# Designing a minibinder for a Tepidicaulis flagellar protein

The target is a flagellar protein from Tepidicaulis.

Target sequence: MGLNIRLLHGDKCVINGAVITCKSQRTTLSVENFAQVIRAPEILDEKDVSTPTERVYFAVQLMLLEPARHDHHRIFFNTVMAQLLYAFENGEILELLHEAISFVEEEDFYQALKRLKRVLDYEKDLLGQMPALEVAG

Starting binder sequence: MSETERIRKYALNFARFALLVAKANNVDNELYQKMYKIKIELISKKQTEEELKELYEELYKLFKELMEEIAEEEKQ

Co-folded model of the target and the binder:
Amino acid sequence: MGLNIRLLHGDKCVINGAVITCKSQRTTLSVENFAQVIRAPEILDEKDVSTPTERVYFAVQLMLLEPARHDHHRIFFNTVMAQLLYAFENGEILELLHEAISFVEEEDFYQALKRLKRVLDYEKDLLGQMPALEVAG
Amino acid sequence: MSETERIRKYALNFARFALLVAKANNVDNELYQKMYKIKIELISKKQTEEELKELYEELYKLFKELMEEIAEEEKQ
């Protein structure tokens, strides 16, 4: 069973560390067997990295893309992840972070990114609530 | 994978992670030894789900103490 990837002109995806760009108007790719895939919306650019969770996400992305520098990226991941684990008390989020740690230990960076994406989504929802509370206070 | 095996895997990998954080910050004291003993217990023995949850809770408490110690050393 393959994974279908739809790309518009200029869209990128990453397959096993290879960056692929769509040069035509539109294409659909089928990945027919196991590969580590990052789709265009899942690619985090360095200029967009600000929160601790985004920094951890970016570190895992770099471990996938720059295996020769794995130890460097791993040290950064460990430092920021430790701070993140210390800051959170939400049990559901902590479980996702522990899953991400386990996947990084197993070098399954795609599954680690999936777990961290769920943490990013939670943080986005929380920030949508917090601006209203801050105005009231 | 059973729930017990899943919890054990996460606890073991958390122990490995915490020990790496401790080593990177030159923490080689009673905290390190306690976390190390938990890692060895997770590797060498079989646990019930309740025992795993107790080990995880202890490990997490030690990890928080580690982070507090690291933060205190940075102030000096």

All structures and outcomes described here come from computer predictions of the interface, not from measurements.

## The binder's aromatic residues and their neighbours

Q: What happens when the starting binder takes F14V and F63Y together?

A: The design is predicted to bind far more weakly. In the parent sequence, Phe14 on helix 1 rests against target Leu85 and His98, and Phe63 on helix 3 against target Ala82 and Leu85. The variant has no reliable placement on the target. Valine removes bulk and tyrosine adds a polar hydroxyl, and either could be responsible.

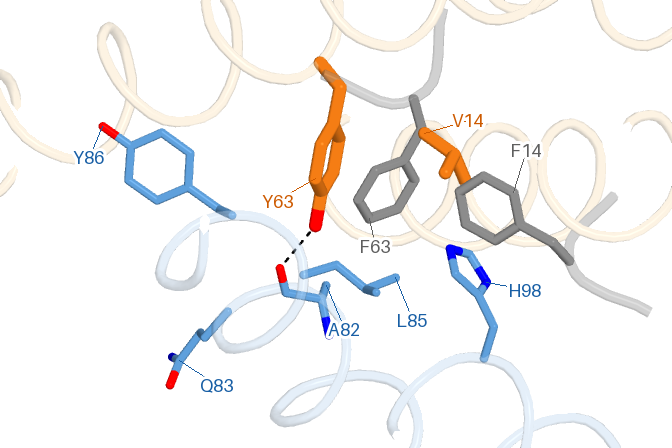
F63Y and F14V near target Ala82, Leu85, Tyr86 and His98, with old side chains in gray, new ones in orange and target residues in blue. Here and below, any dashes link polar atoms that lie close in one sampled model; the description keeps to bonds found in a majority of the models.

Q: How does the binder fare with R6I and F14H?

A: It is expected to be a much weaker binder. Isoleucine cannot make the salt bridges that binder Arg6 forms with target Glu95 and Glu99, and histidine offers target Leu85 a more polar ring. The modelled complex is too uncertain to separate these effects.

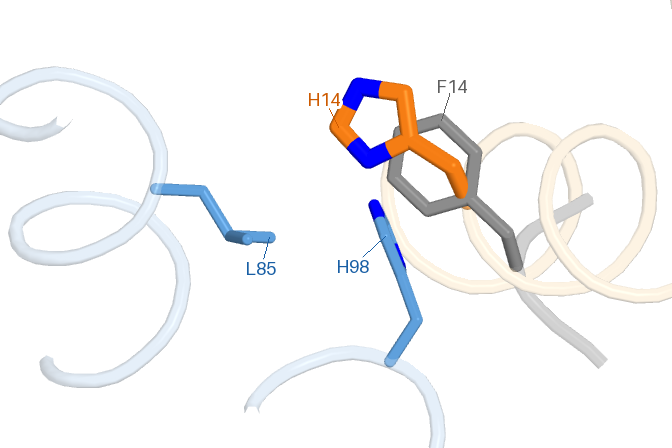
F14H beside target Leu85 and His98.

Q: Can methionines replace two binder phenylalanines, in F17M and F63M?

A: This is a far poorer predicted binder, with no dependable binding mode. Phe17 on helix 1 normally lies among target Asn78, Met81, Ala82, Leu85 and Ile101. Methionine is hydrophobic too, but flexible chains may fill these sites less well than flat, rigid rings.

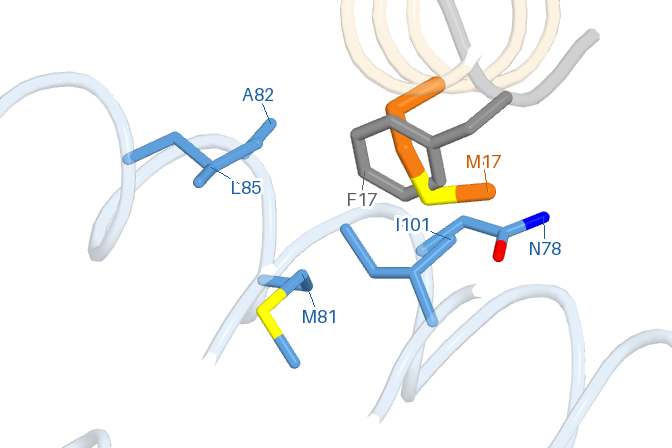
F17M among target Asn78, Met81, Ala82, Leu85 and Ile101.

Q: What does F63A do by itself?

A: The design is predicted to bind much more weakly, and its position becomes uncertain. Alanine's methyl group probably leaves a gap where the binder's ring covered target Ala82 and Leu85. As a lone substitution, it shows that position 63 matters in its own right.

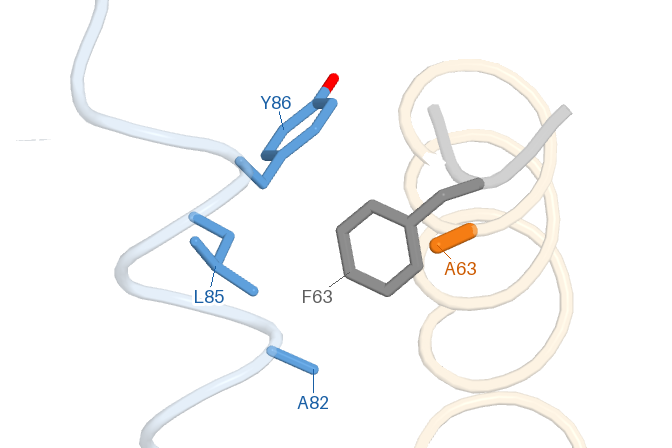
F63A facing target Ala82, Leu85 and Tyr86.

Q: What follows from M67R on helix 3?

A: A much weaker binder is expected. Binder Met67 lies across target Ala82, Gln83 and Tyr86, whereas the arginine version finds no convincing fit. None of those residues offers a negative charge, so arginine's positive tip may be left without a partner.

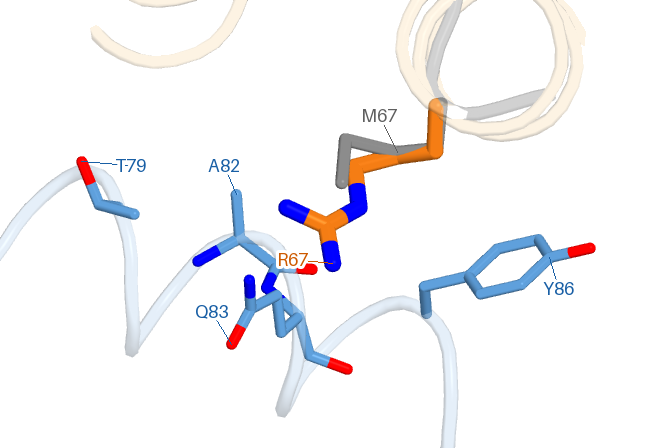
M67R, overlaid on the parent's pose, near target Thr79, Ala82, Gln83 and Tyr86.

Q: How do F14I and K64E work as a pair?

A: They give a far poorer predicted binder that cannot be placed with confidence. Isoleucine removes the ring next to target Leu85 and His98. Glutamate shortens the binder's Lys64 side chain, which leans on target Tyr86, and reverses its charge. Their separate costs are unknown.

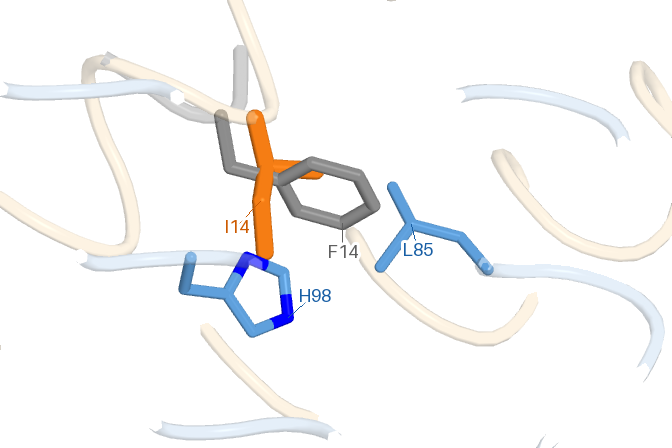
F14I, overlaid on the parent's pose, beside target Leu85 and His98.

Q: And if F14I is paired with Y10F?

A: Predicted binding is again far weaker, with no trustworthy pose. Binder Tyr10 sits against target Glu99 and Ser102, and phenylalanine removes only its hydroxyl. The more drastic F14I, shared with the previous design, is the likelier cause, though it is not isolated here.

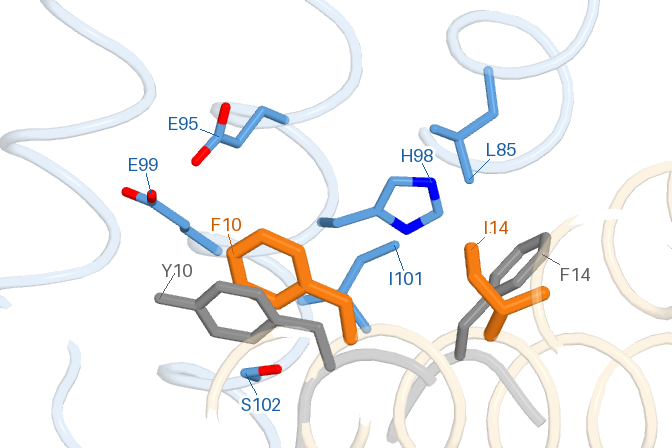
Y10F and F14I, overlaid on the parent's pose, near target Leu85, His98, Glu99 and Ser102.

## Around target Ser102, Glu106 and Tyr86

Q: What is the effect of N13F with E68G?

A: The design is predicted to bind more weakly. Binder Phe13 contacts target Ser102, Glu105 and Glu106 but lacks the hydrogen bond Asn13 made to Ser102. Binder Gly68 only grazes target Tyr86, against which Glu68 packed.

Elsewhere, binder Arg6 loses its salt bridges and Phe14 leaves target Leu85. New contacts apparently fail to compensate: binder Arg16 pairs with target Glu105, Tyr60 meets target His98, and Lys64 hydrogen-bonds to the backbone of target Tyr86.

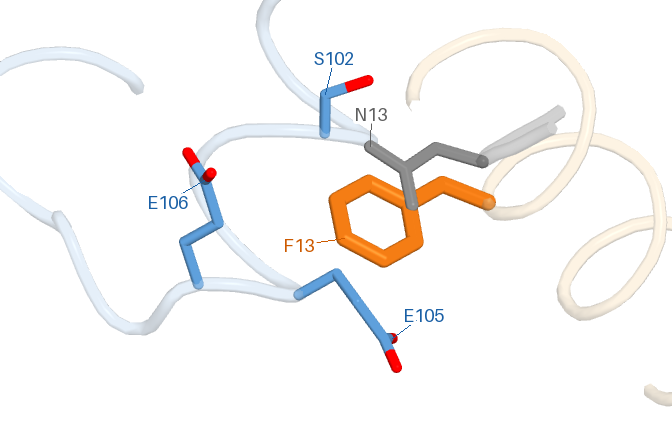
N13F against target Ser102, Glu105 and Glu106.

Q: What does proline do in helix 3, as M67P?

A: It makes a poorer predicted binder, whose docking is unresolved. Proline lacks methionine's reach toward target Ala82, Gln83 and Tyr86, and it tends to distort helices. Either property could explain the loss.

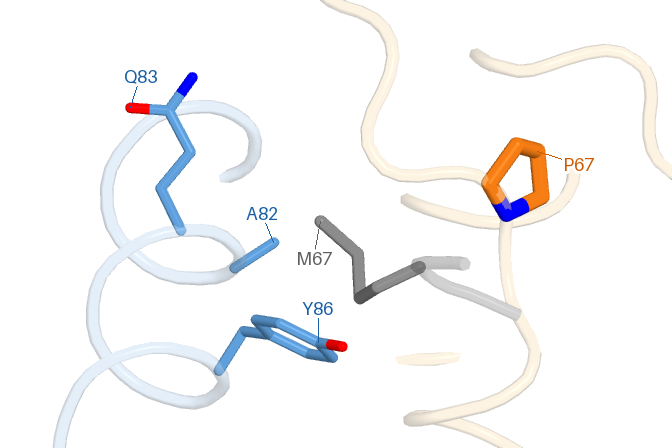
M67P near target Ala82, Gln83 and Tyr86.

Q: How does the combination of K9Y and F17H perform?

A: It is expected to be a far weaker binder, and no clear arrangement emerges. Tyrosine cannot keep the salt bridge from binder Lys9 to target Glu106. Histidine puts a smaller, polar ring next to target Met81, Leu85 and Ile101, which plausibly suits those hydrophobic residues poorly.

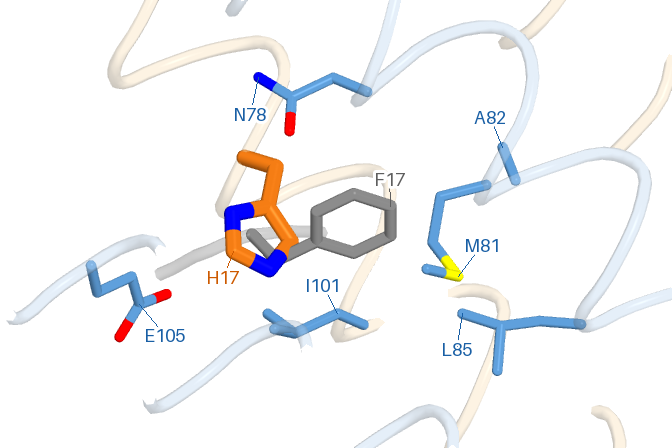
F17H among target Asn78, Met81, Ala82, Leu85 and Ile101.

Q: What comes of K9L and Y10I on helix 1?

A: This design is predicted to bind more tightly, and it becomes the parent sequence. Binder Leu9 gives up the salt bridge to target Glu106, and Ile10 only brushes target His98, Glu99 and Ser102. Binder Asn13 gains a hydrogen bond to target Glu106, while Phe17 loses contact with target Leu85.

Smaller neighbours may let Asn13 settle into place, but the contacts do not fully explain the gain, and neither substitution can be credited alone.

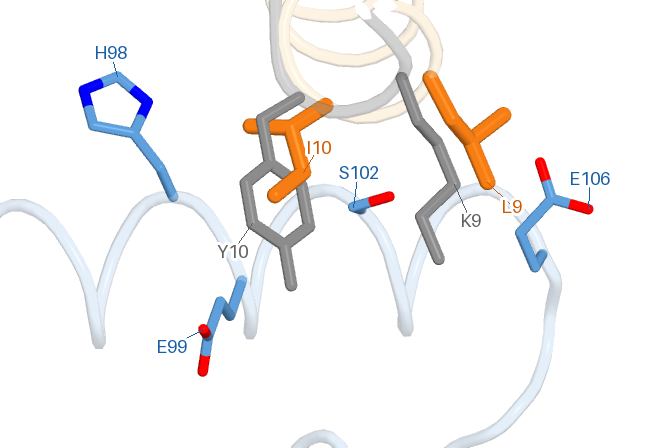
Y10I and K9L near target His98, Glu99, Ser102 and Glu106.

## Along helix 1 and across to position 63

Q: With Leu9 and Ile10 in place, what does F17T do?

A: The result is a much poorer predicted binder with no settled pose. In this parent, Phe17 contacts target Asn78, Met81, Ala82 and Ile101. Small, polar threonine probably cannot fill that space. This lone substitution supports a need for the ring, as the paired methionine and histidine designs hint.

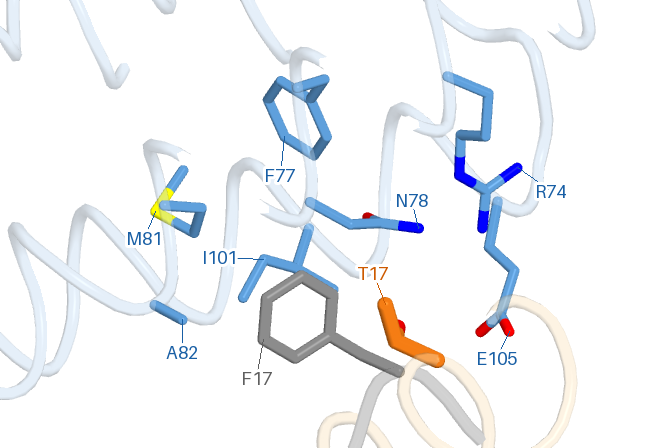
F17T facing target Asn78, Met81, Ala82 and Ile101.

Q: What happens with R16N and F63W?

A: The binder is predicted to bind far more weakly, and its orientation is in doubt. Its Arg16 only skims target Glu105 and Glu106, though asparagine does remove a complementary charge. Tryptophan may be too bulky for the site at target Ala82 and Leu85, but the pair leaves the cause open.

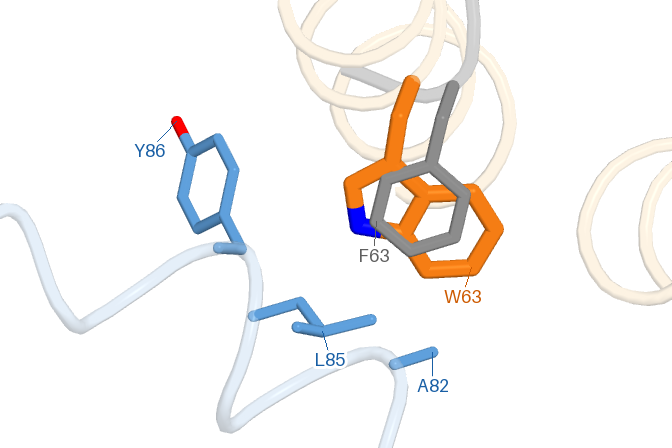
F63W near target Ala82, Leu85 and Tyr86.

Q: How does the binder respond to F14L alone?

A: A far weaker binder is expected. The parent's Phe14 packs against target His98, while the leucine version yields no credible complex. Hydrophobicity alone seems insufficient. A need for phenylalanine's size and flat face would also fit the earlier valine, isoleucine and histidine designs.

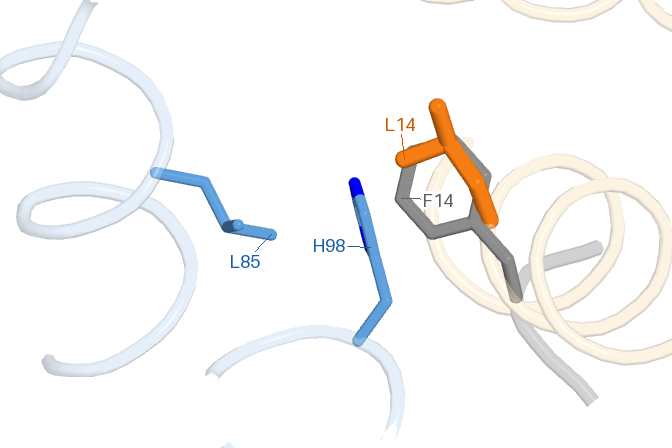
F14L beside target Leu85 and His98.

Q: What do the larger side chains of N13R and V21Y bring?

A: They give a much poorer predicted binder. Binder Arg13 still hydrogen-bonds to target Ser102 but loses Asn13's bond to Glu106 and its packing on Glu105. Binder Tyr21 extends beyond valine's partner, target Ala82, to Asn78 and Thr79.

Binder Ile10, Arg16 and Phe17 gain contacts with target Glu95, Glu105 and Leu85, respectively. However, Arg6 separates from target Glu99 and Glu68 from target Tyr86, suggesting that the added bulk shifts the whole binder.

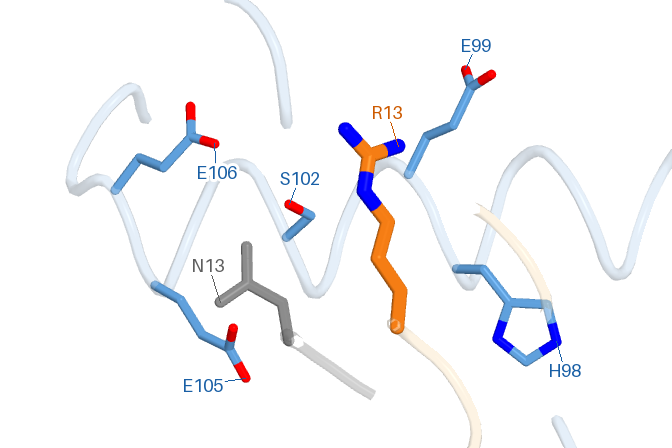
N13R near target Ser102, Glu105 and Glu106.

Q: What difference does I10T make?

A: The design is predicted to bind more weakly. Binder Thr10 stays loosely in touch with target His98 and Ser102 but no longer reaches Glu99, and binder Arg6 loses its salt bridge to that glutamate. Isoleucine's extra nonpolar bulk may help hold this end of helix 1 in position.

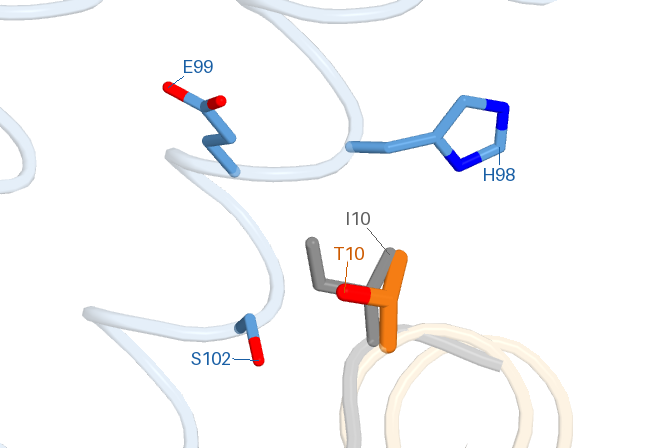
I10T near target His98, Glu99 and Ser102.

Q: And what about L20S, farther along helix 1?

A: This is a better predicted binder, so Ser20 joins the parent sequence. Binder Leu20 makes only glancing contact with target Arg74, Asn78 and Glu105, and serine keeps just a light touch on Asn78. Binder Leu9 now packs against target Glu106. A small, polar residue probably suits this polar edge better than a poorly buried leucine.

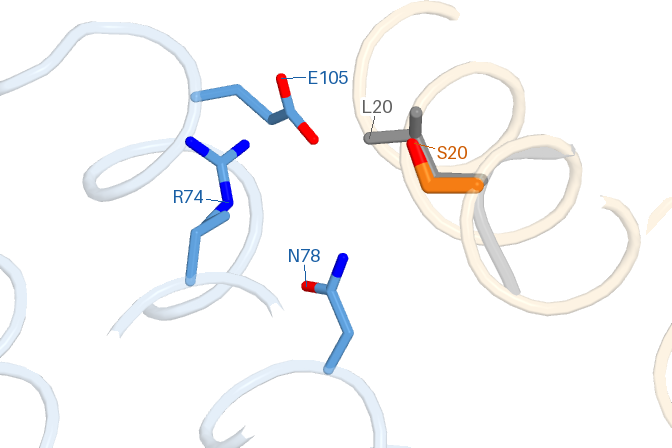
L20S near target Arg74, Asn78 and Glu105.

## Helices 2 and 3

Q: What is the result of M35I together with Y56R?

A: The design is expected to be a stronger binder, and both substitutions pass into the parent sequence. Position 35, on helix 2, has no consistent target contact before or after. On helix 3, Arg56 trades tyrosine's hydrogen bond and packing with target His98 for a salt bridge to target Glu95.

Binder Phe14 also gains contact with target Ile101, and Tyr60 with target Leu94. The new charge pair is a plausible explanation, but Ile35 could contribute through the binder's own packing.

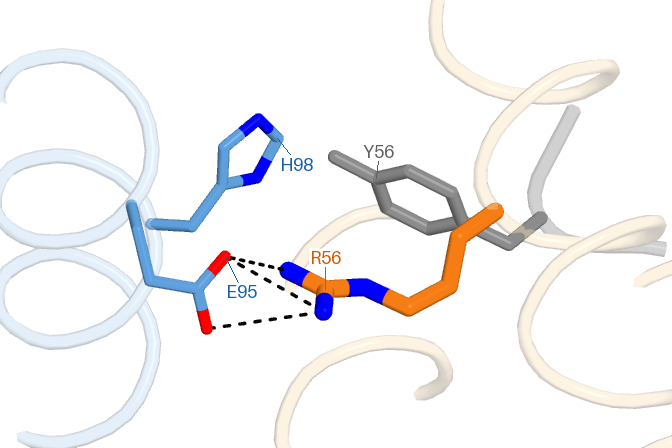
Y56R near target Glu95 and His98.

Q: What does F63W do alone in this parent sequence?

A: It is predicted to bind far more weakly. Binder Trp63 still meets target Ala82 and Leu85, as phenylalanine does, but binder Glu68 loses its contact with target Tyr86. The larger ring may nudge helix 3 out of place. Together with F63A, this suggests a site closely matched to phenylalanine.

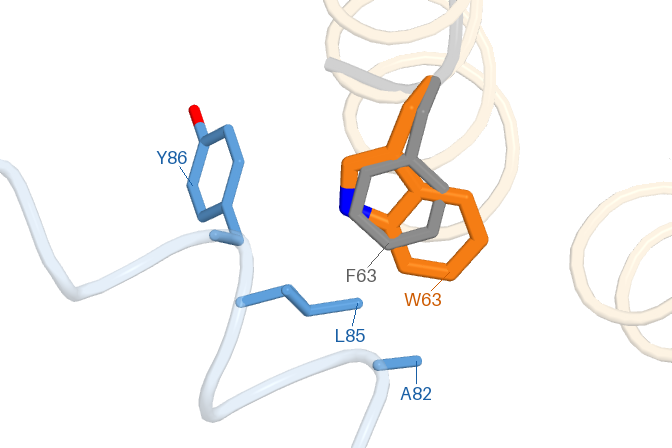
F63W against target Ala82, Leu85 and Tyr86.

## What this target wants from a binder

The best design carries K9L, Y10I, L20S, M35I and Y56R. It is predicted to bind far more tightly than the starting binder, and its interface is modelled with confidence.

Final sequence: MSETERIRLIALNFARFALSVAKANNVDNELYQKIYKIKIELISKKQTEEELKELREELYKLFKELMEEIAEEEKQ

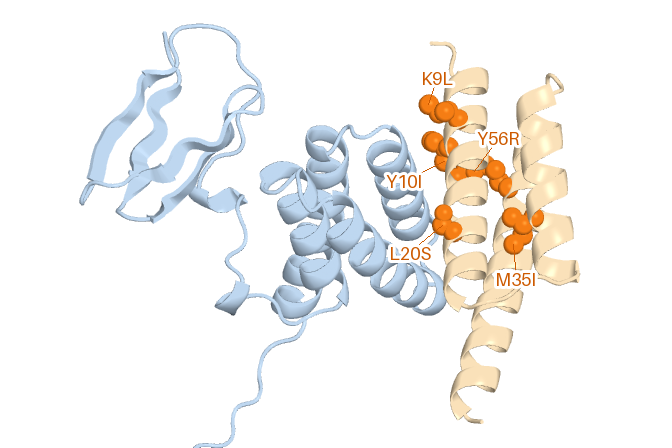
The whole final complex, with the target in pale blue, the binder in pale orange and side chains that differ from the start as orange spheres.

The predictions favor a core of binder phenylalanines: Phe14 against target His98 and Ile101, Phe17 among target Asn78, Met81, Ala82, Leu85 and Ile101, and Phe63 against target Ala82 and Leu85. They also favor keeping the flexible, uncharged Met67 over target Ala82, Gln83 and Tyr86.

Around this core, the best model uses binder Asn13 to hydrogen-bond with target Ser102 and Glu106, while Arg6 and Arg56 pair with target Glu99 and Glu95, respectively. Binder Tyr60, never varied, hydrogen-bonds to the target backbone at Leu85 and Phe88. Binder Val21 touches target Ala82, and Lys64 and Glu68 flank target Tyr86. At the edges, the predictions favor aliphatic residues at binder positions 9 and 10 and a small, polar one at 20.

They argue against replacing the core phenylalanines, even with other hydrophobic residues, and against arginine or proline at 67 or threonine at 10. Bulky side chains at 13 and 21 also look unfavorable, although that evidence comes only from paired substitutions.